Student: The target is a DUF1918 domain-containing protein from Halobacteria: MEDVPQPASDPYQPGDNVQVYVSETDPDSEHHGKEGTITDVLQDNLGDETGRELDSYSYCIETSGEGIDVWFRHRALVPVSQ

The starting antibody Fv, numbered sequentially along each chain, is: VH: EVQLVESGGGLVQPKGSLKLSCAASGFTFSLYAMNWVRQAPGKGLEWVARIRYKSSNYVTYYADSVKDRFTISRDDSQSMLYLQMNNLKTEDTAMYYCVRGEITYWGQGTSVTVSS VL: DIQMTQSPASLSASVGETVTITCRASGNIGRSLAWFQQKQGKSPQLLVYNAYNRLDGVPSRFSGSGSGTQYSLKINSLQPEDFGSYYCQHKDSSSATFGGGTKLEIK

The two are predicted to dock like this:
């Protein structure tokens, strides 16, 4: 049985290394598997609606000095060992 | 909560100089790139300058309209962003906003008027 | 350098109407497009990122669409609090570019 990587239990910060981990049906599925470094963080109130605080966080990431120009919700990102 | 508070705006004559400041709080300032964005009266938004963080050697970027006249800088120990504006022109008249990161959180702005 | 051309420059509409604001990029920007709202006397606020992704707390009557070089922000059932200016924005690692803006006035 394969281990499914899980999002971090705390919000990511700029400088953290992450991997995009989304389903094939996700609008961002073309980015699945890409690794990068967090460059910015947005917080809204979605977590209040879902009951999961981490759902309020969205992130921009950068790969090899180039940005992935799109943003991801917390649940779409998993940690990468440094 | 993220807060960005600009100051240092005012009235200045053409070819004059002015230094803007932005005090940041509510986040770890040193981890974020920072930007200045301006808006001339009755006009649209214009990105002015960006400075990255220490691990990227504080690399700076400028719009062509301000290159060689403006200098963006930061002091991470005081959580301050700066914009040194030299050789000012009437077209530099604008509200200047301090903006975090990938253009996410904005301050309230500080007004600069360049006029004879 | 990517240029953003936004239209219309101004728009008058009645409460309850649906309006659409468009933004054209001079090259393919791959959904790297945000929409900002600026109410009079206030700083801009992010409404939509990734061309389609509405921040939570932004009313569902706002929606983004588009791909490649053509993008739109649609406001269904316009409310009095929606008047103000709207800007599209594209960024890369070094710079950002805004559309010229659309001033939305309520009749």
């Amino acid at each position: 049985m394969e281990d499914v990587p899980q999002p971090a239990s705390d919000p990511y910060q700029p400088g953290d290394n992450v991997q995009v981990y989304v389903s094939e049906t996700d609008p961002d599925s073309e980015h699945h598997g890409k690794e990068g470094t967090i460059t910015d963080v947005l917080q809204d109130n979605l977590g209040d609606e879902t009951g999961r605080e981490l759902d309020s966080y969205s992130y921009c990431i950068e790969t090899s000095g180039e940005g992935i120009d799109v943003w991801f919700r917390h649940r779409a990102l998993v940690p990468v060992s440094q | 909560e993220v807060q960005l508070v600009e100051s240092g705006g005012g009235l200045v004559q053409p070819k004059g100089s002015l230094k803007l400041s932005c005090a940041a709080s509510g986040f770890t300032f040193s981890l974020y790139a920072m930007n200045w964005v301006r808006q001339a009266p009755g006009k649209g938004l214009e990105w002015v300058a960006r400075i990255r963080y220490k691990s990227s050697n504080y690399v700076t970027y400028y719009a062509d309209s301000v290159k060689d006249r403006f200098t963006i800088s930061r002091d991470d120990s005081q959580s301050m962003l700066y914009l040194q504006m030299n050789n000012l022109k009437t077209e530099d008249t604008a509200m200047y906003y301090c903006v975090r990161g990938e253009i996410t959180y904005w301050g309230q702005g500080t007004s600069v008027t360049v006029s004879s | 350098d990517i240029q953003m051309t936004q239209s219309p420059a101004s728009l008058s509409a009645s409460v309850g109407e649906t309006v659409t604001i468009t933004c054209r990029a001079s090259g393919n920007i791959g959904r790297s497009l945000a929409w900002f709202q600026q109410k009079q006397g206030k700083s801009p606020q992010l409404l939509v990122y990734n061309a389609y992704n509405r921040l939570d707390g932004v009313p569902s009557r706002f929606s983004g669409s588009g791909s490649g070089t053509q993008y739109s922000l649609k406001i269904n059932s316009l409310q009095p609090e929606d008047f103000g200016s709207y800007y599209c924005q594209h960024k890369d690692s070094s710079s950002a570019t805004f559309g010229g803006g659309t001033k939305l006035e309520i009749k």

Tutor: Every structure and outcome here is a computational prediction, with no measurement behind it.

Student: What does VL K91M do?

Tutor: Predicted affinity falls sharply. This CDR-L3 lysine only grazes the target's C60 and D69, yet with methionine the binder cannot be placed reliably. Losing a positive charge near D69 is a possible cause.

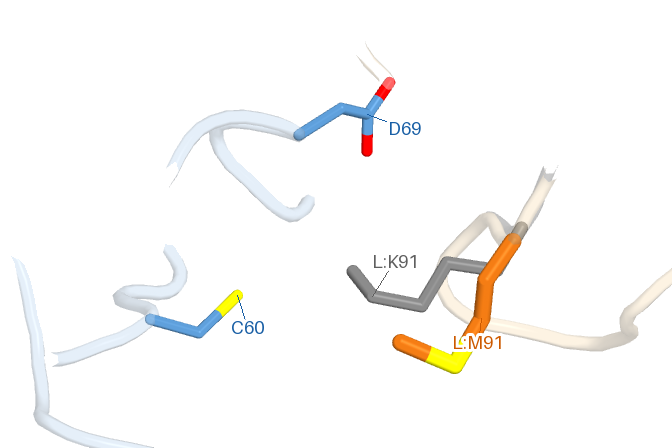
VL K91M is overlaid on the earlier pose near target C60 and D69, with the old side chain gray, the new one orange and target residues blue. In every panel, a dashed line is a polar contact in that particular model; the text goes by what most predictions agree on, which may be fewer bonds.

Student: What about VH Y53V, VH T104S and VL S32D together?

Tutor: The combination is computed to be strongly unfavorable, and its pose is uncertain. In the incumbent, the best design so far, VH T104 hydrogen-bonds to target D40 and rests against L42 and W71. VL S32 bonds to the backbone of target D69, while VH Y53 makes little contact. An aspartate beside D69 may be repelled, but the three effects cannot be separated.

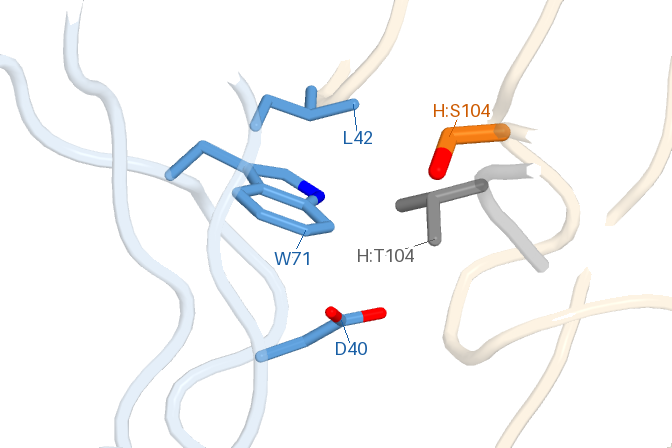
VH T104S is overlaid on the earlier pose beside target D40, L42 and W71.

Student: And VH Y32T, VH T104V and VL N50D?

Tutor: That variant is predicted to bind far more weakly, with no dependable pose. VH Y32 normally lies against target P14 and D40, and VL N50 hydrogen-bonds to the backbone of target W71. Removing the ring, losing the VH T104 hydroxyl and adding negative charge against an acidic surface could each contribute.

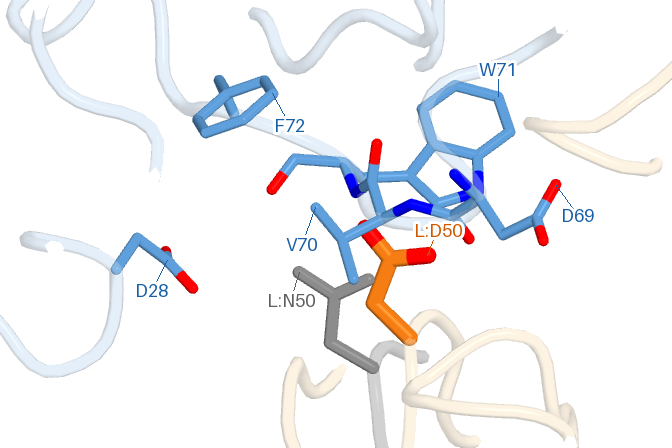
VL N50D is overlaid on the earlier pose among target D28, D69, V70 and W71.

Student: How do VH R100T, VH E102D and VL L55Y fare?

Tutor: The modelled interface deteriorates greatly, and the binder shifts. In CDR-H3, VH T100 lacks the arginine's salt bridge to target D40, and the shorter VH D102 touches target L42 instead of bonding to T39 and D40. VL Y55 keeps contact with target L42 and reaches D44. New interactions, including a salt bridge from VH R50 to target D40, apparently cannot compensate.

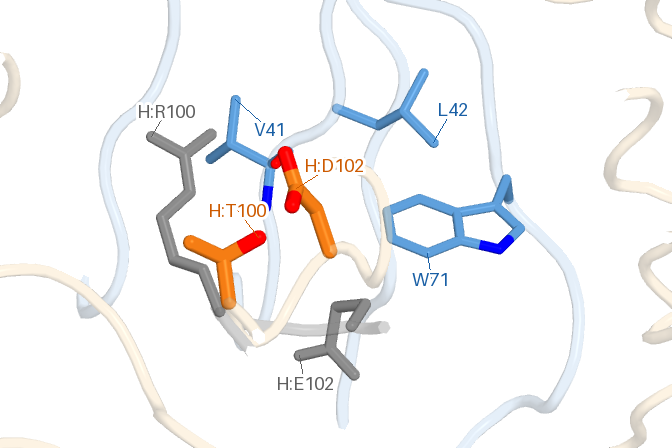
VH E102D and VH R100T appear near target V41, L42 and W71, with the old binder overlaid on the new pose.

Student: What happens with VH Y32L, VH E102K and VH Y105N?

Tutor: Predicted affinity falls. VH K102 still meets target C60 and W71 but lacks the glutamate's hydrogen bonds to T39 and D40. VH L32 loses contact with target P14, and neither residue at VH 105 steadily touches the target. The bond from VH T104 to target D40 also disappears, suggesting a looser hold on that strand.

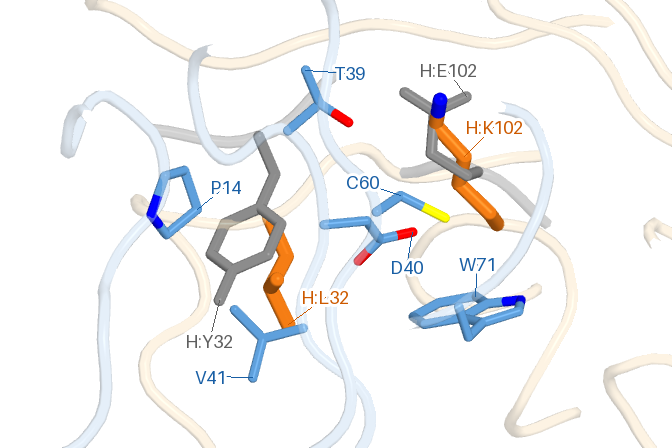
VH E102K and VH Y32L are shown with target P14, T39, D40, C60 and W71.

Student: What does VH T104V do alone?

Tutor: Predicted affinity is about unchanged, so the incumbent stays. Valine resembles threonine in shape and keeps contact with target W71, but loses D40 and L42. Meanwhile, VL Y49 gains a hydrogen bond to target R73. The hydroxyl seems dispensable, and this substitution alone does not explain the third round.

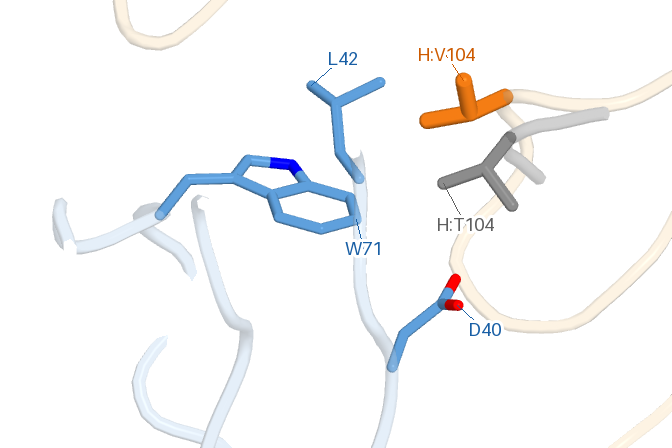
VH T104V is shown beside target D40, L42 and W71.

Student: And VL K91Y?

Tutor: It is computed to be highly unfavorable. As with methionine, no reliable pose emerges. Neither a flexible nor an aromatic neutral side chain replaces the lysine near target D69, which points toward its charge.

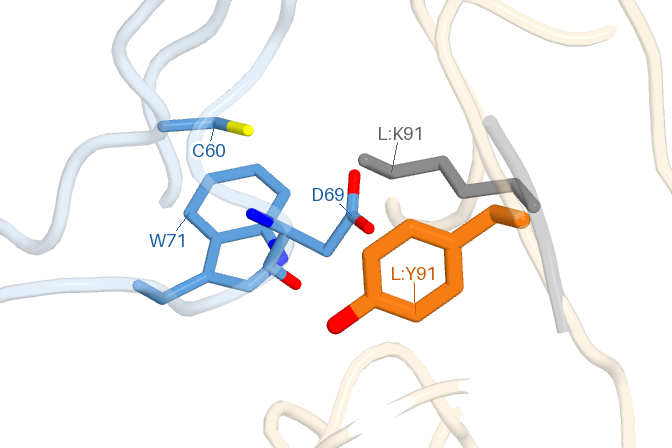
VL K91Y is overlaid on the earlier pose near target C60, D69 and W71.

Student: What comes of VH L31R, VL G30K and VL D56V?

Tutor: This design is predicted to bind more tightly and becomes the incumbent, carrying all three forward. In CDR-L2, VL D56 simply rests on target D44, whereas valine bonds to it through its own backbone and also touches target N45 and L46. Removing an acid beside an acid may relieve repulsion. VH R31 adds hydrogen bonds to target Q13 and the P14 backbone, while VL K30, like the glycine, only brushes target V70. This round cannot assign individual credit.

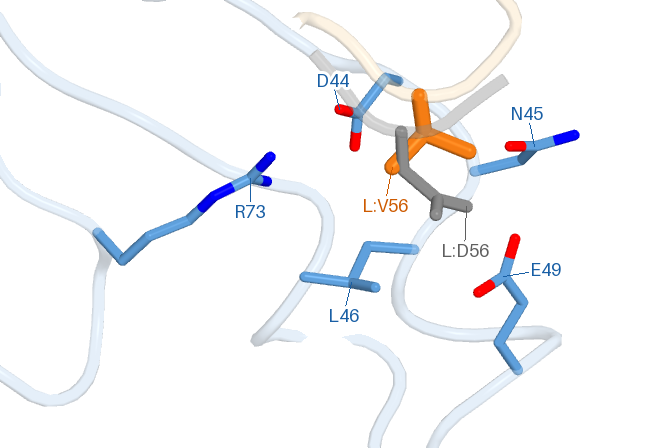
VL D56V is shown with target D44, N45, L46, E49 and R73.

Student: What about VL Y49S?

Tutor: The modelled interface deteriorates severely. This framework tyrosine lies across target L42, S58 and W71 and hydrogen-bonds to S58. Serine retains only the W71 contact, presumably because it lacks the ring's reach and surface.

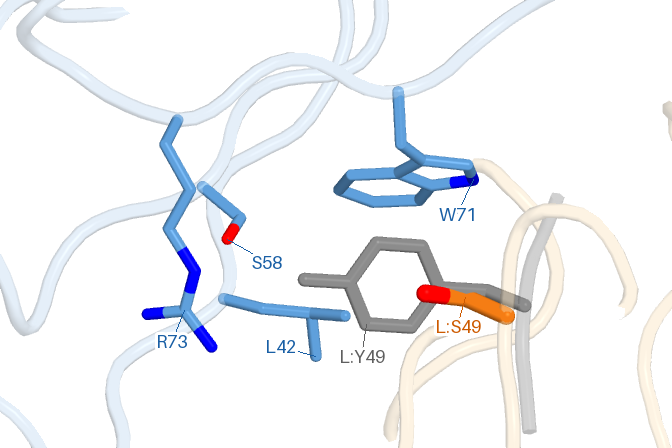
VL Y49S is shown with target L42, S58, W71 and R73.

Student: How does VH G101N turn out?

Tutor: It is predicted to bind more weakly. The glycine scarcely meets target D40, whereas asparagine presses against it and bonds to the T39 backbone. However, neighboring VH E102 loses its own bond to target T39, so the new contact may displace a more useful one.

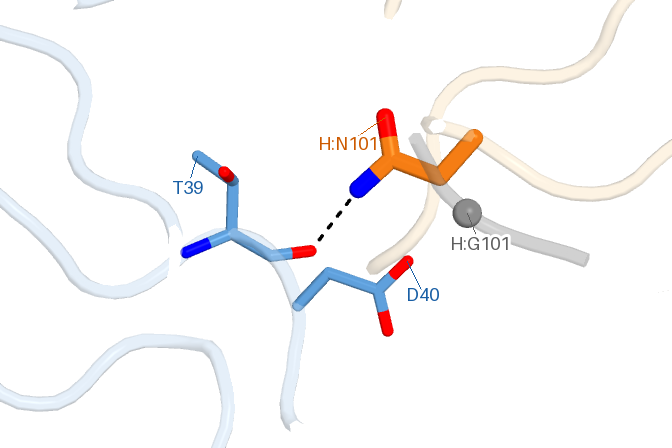
VH G101N is shown beside target T39 and D40.

Student: And VL V56A?

Tutor: The substitution is computed to be roughly neutral, and valine stays. Alanine touches only target D44, without the backbone hydrogen bond. Valine's extra contacts therefore seem to matter little.

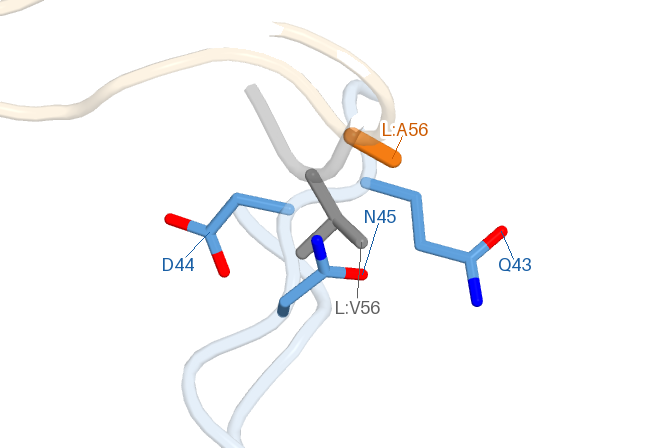
VL V56A appears near target Q43, D44 and N45, with the old binder overlaid on the new pose.

Student: What does VL K91S give?

Tutor: Predicted affinity falls steeply. In this incumbent the lysine forms a salt bridge with target D69, which serine hardly reaches. The binder shifts, and VH E102 loses its bond to target T39. All three replacements at VL 91 fit a need for positive charge.

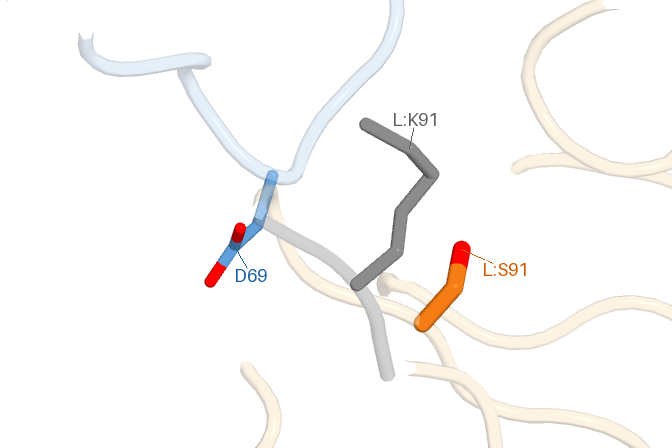
VL K91S is shown beside target D69.

Student: How about VH Y53N, VH E102N and VH T104W?

Tutor: Together they are computed to be very unfavorable. VH N102 keeps the backbone bond to target D40 and the C60 contact but loses T39. VH W104 touches only target L42, giving up D40 and W71, perhaps because it is too bulky to sit where threonine does. VH N53 loses the tyrosine's faint contacts. No single substitution can be blamed.

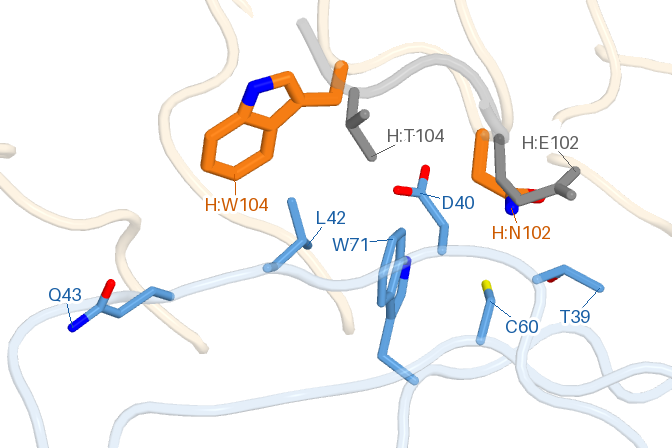
VH E102N and VH T104W are shown with target T39, D40, L42, C60 and W71.

Student: What follows from VH Y32W, VL S32M and VL V56D?

Tutor: The modelled interface deteriorates. VH W32 keeps the tyrosine's partners. VL M32 spreads over target D69, V70 and W71 but loses serine's hydrogen bond, and VL D56 trades contacts around target D44 for a backbone bond with Q43. Nearby, VL R31 loses its salt bridge to target D28, and VL N50 its bond to target W71. Crowding by methionine or the restored negative charge could be responsible.

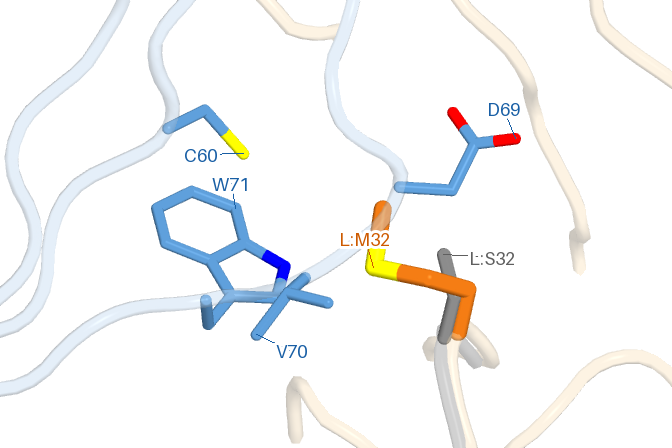
VL S32M appears near target D69, V70 and W71, with the old binder overlaid on the new pose.

Student: What about VH R31L, restoring the leucine?

Tutor: Predicted affinity rises, making this the incumbent. This CDR-H1 leucine stays against target P14 while giving up both of arginine's hydrogen bonds. Elsewhere, VH R52 gains a bond to the backbone of target G65, and VL S93 meets target E66, so the binder may settle better against that loop. The eighth round's gain thus probably comes from one or both VL substitutions.

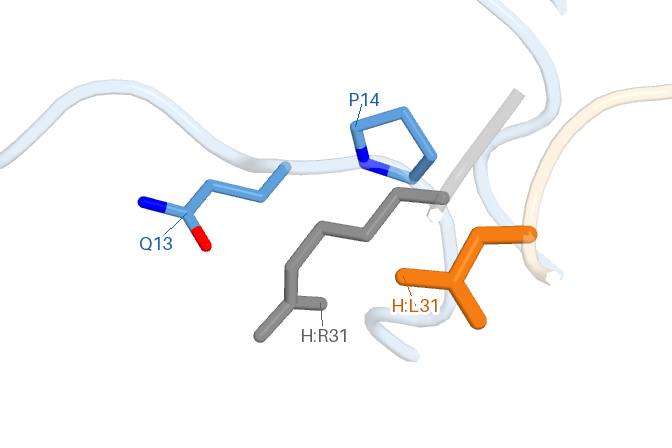
VH R31L is shown beside target Q13 and P14.

Student: And VH S56D, VH G101R and VL Y49L?

Tutor: The variant is predicted to bind much more weakly and has no trustworthy pose. VH S56 hydrogen-bonds to target E62, which could repel an aspartate. Arginine may crowd VH 101, close to target D40, and leucine cannot supply the hydrogen bonds from VL Y49 to target D44 and S58. Their separate effects remain unknown.

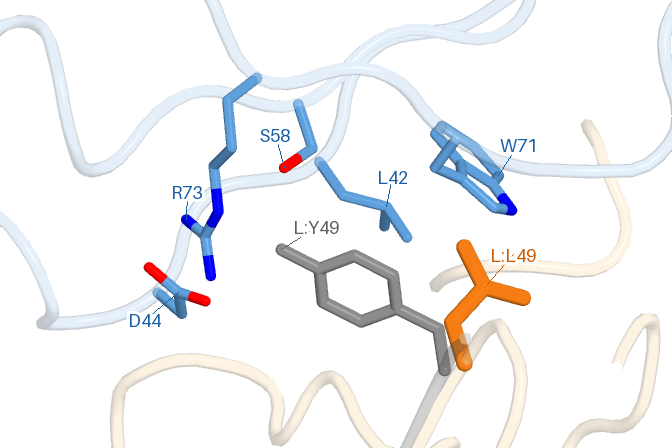
VL Y49L is overlaid on the earlier pose near target L42, D44, S58 and W71.

Student: Which design comes out best overall?

Tutor: The incumbent from the fifteenth round, differing from the start only by VL G30K and VL D56V: VH: EVQLVESGGGLVQPKGSLKLSCAASGFTFSLYAMNWVRQAPGKGLEWVARIRYKSSNYVTYYADSVKDRFTISRDDSQSMLYLQMNNLKTEDTAMYYCVRGEITYWGQGTSVTVSS VL: DIQMTQSPASLSASVGETVTITCRASGNIKRSLAWFQQKQGKSPQLLVYNAYNRLVGVPSRFSGSGSGTQYSLKINSLQPEDFGSYYCQHKDSSSATFGGGTKLEIK

It is predicted to bind more tightly than the starting design, with moderate confidence in its interface. In this model, VL K30 forms a salt bridge with target E30.

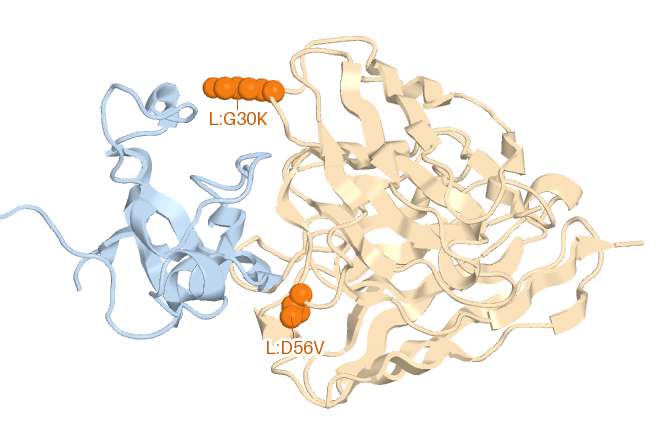
The final complex shows the target in pale blue and the binder in pale orange, with VL K30 and VL V56 side chains as orange spheres.

Student: So what does this target want from a binder?

Tutor: The predictions favor positive charges facing its acids: VL K30 at E30, VL R31 at D28 and VH R52 at E62. Lysine at VL 91 has the clearest support, although its salt bridge to target D69 appears in only some models.

Around target T39, D40, L42 and W71, they favor tyrosine at VL 49, glycine at VH 101, glutamate at VH 102 and a compact threonine or valine at VH 104. Small polar VL S32 and VL N50 bond to the target backbone, though they, like VH E102, are varied only in combinations. Leucine is preferred to arginine at VH 31, and either valine or alanine suits VL 56.

The predictions argue against shrinking VL Y49 or removing the charge at VL 91 and, less directly, against placing aspartates beside the target's acids. They also caution against adding hydrogen bonds for their own sake, since a new one can come at the cost of contacts elsewhere.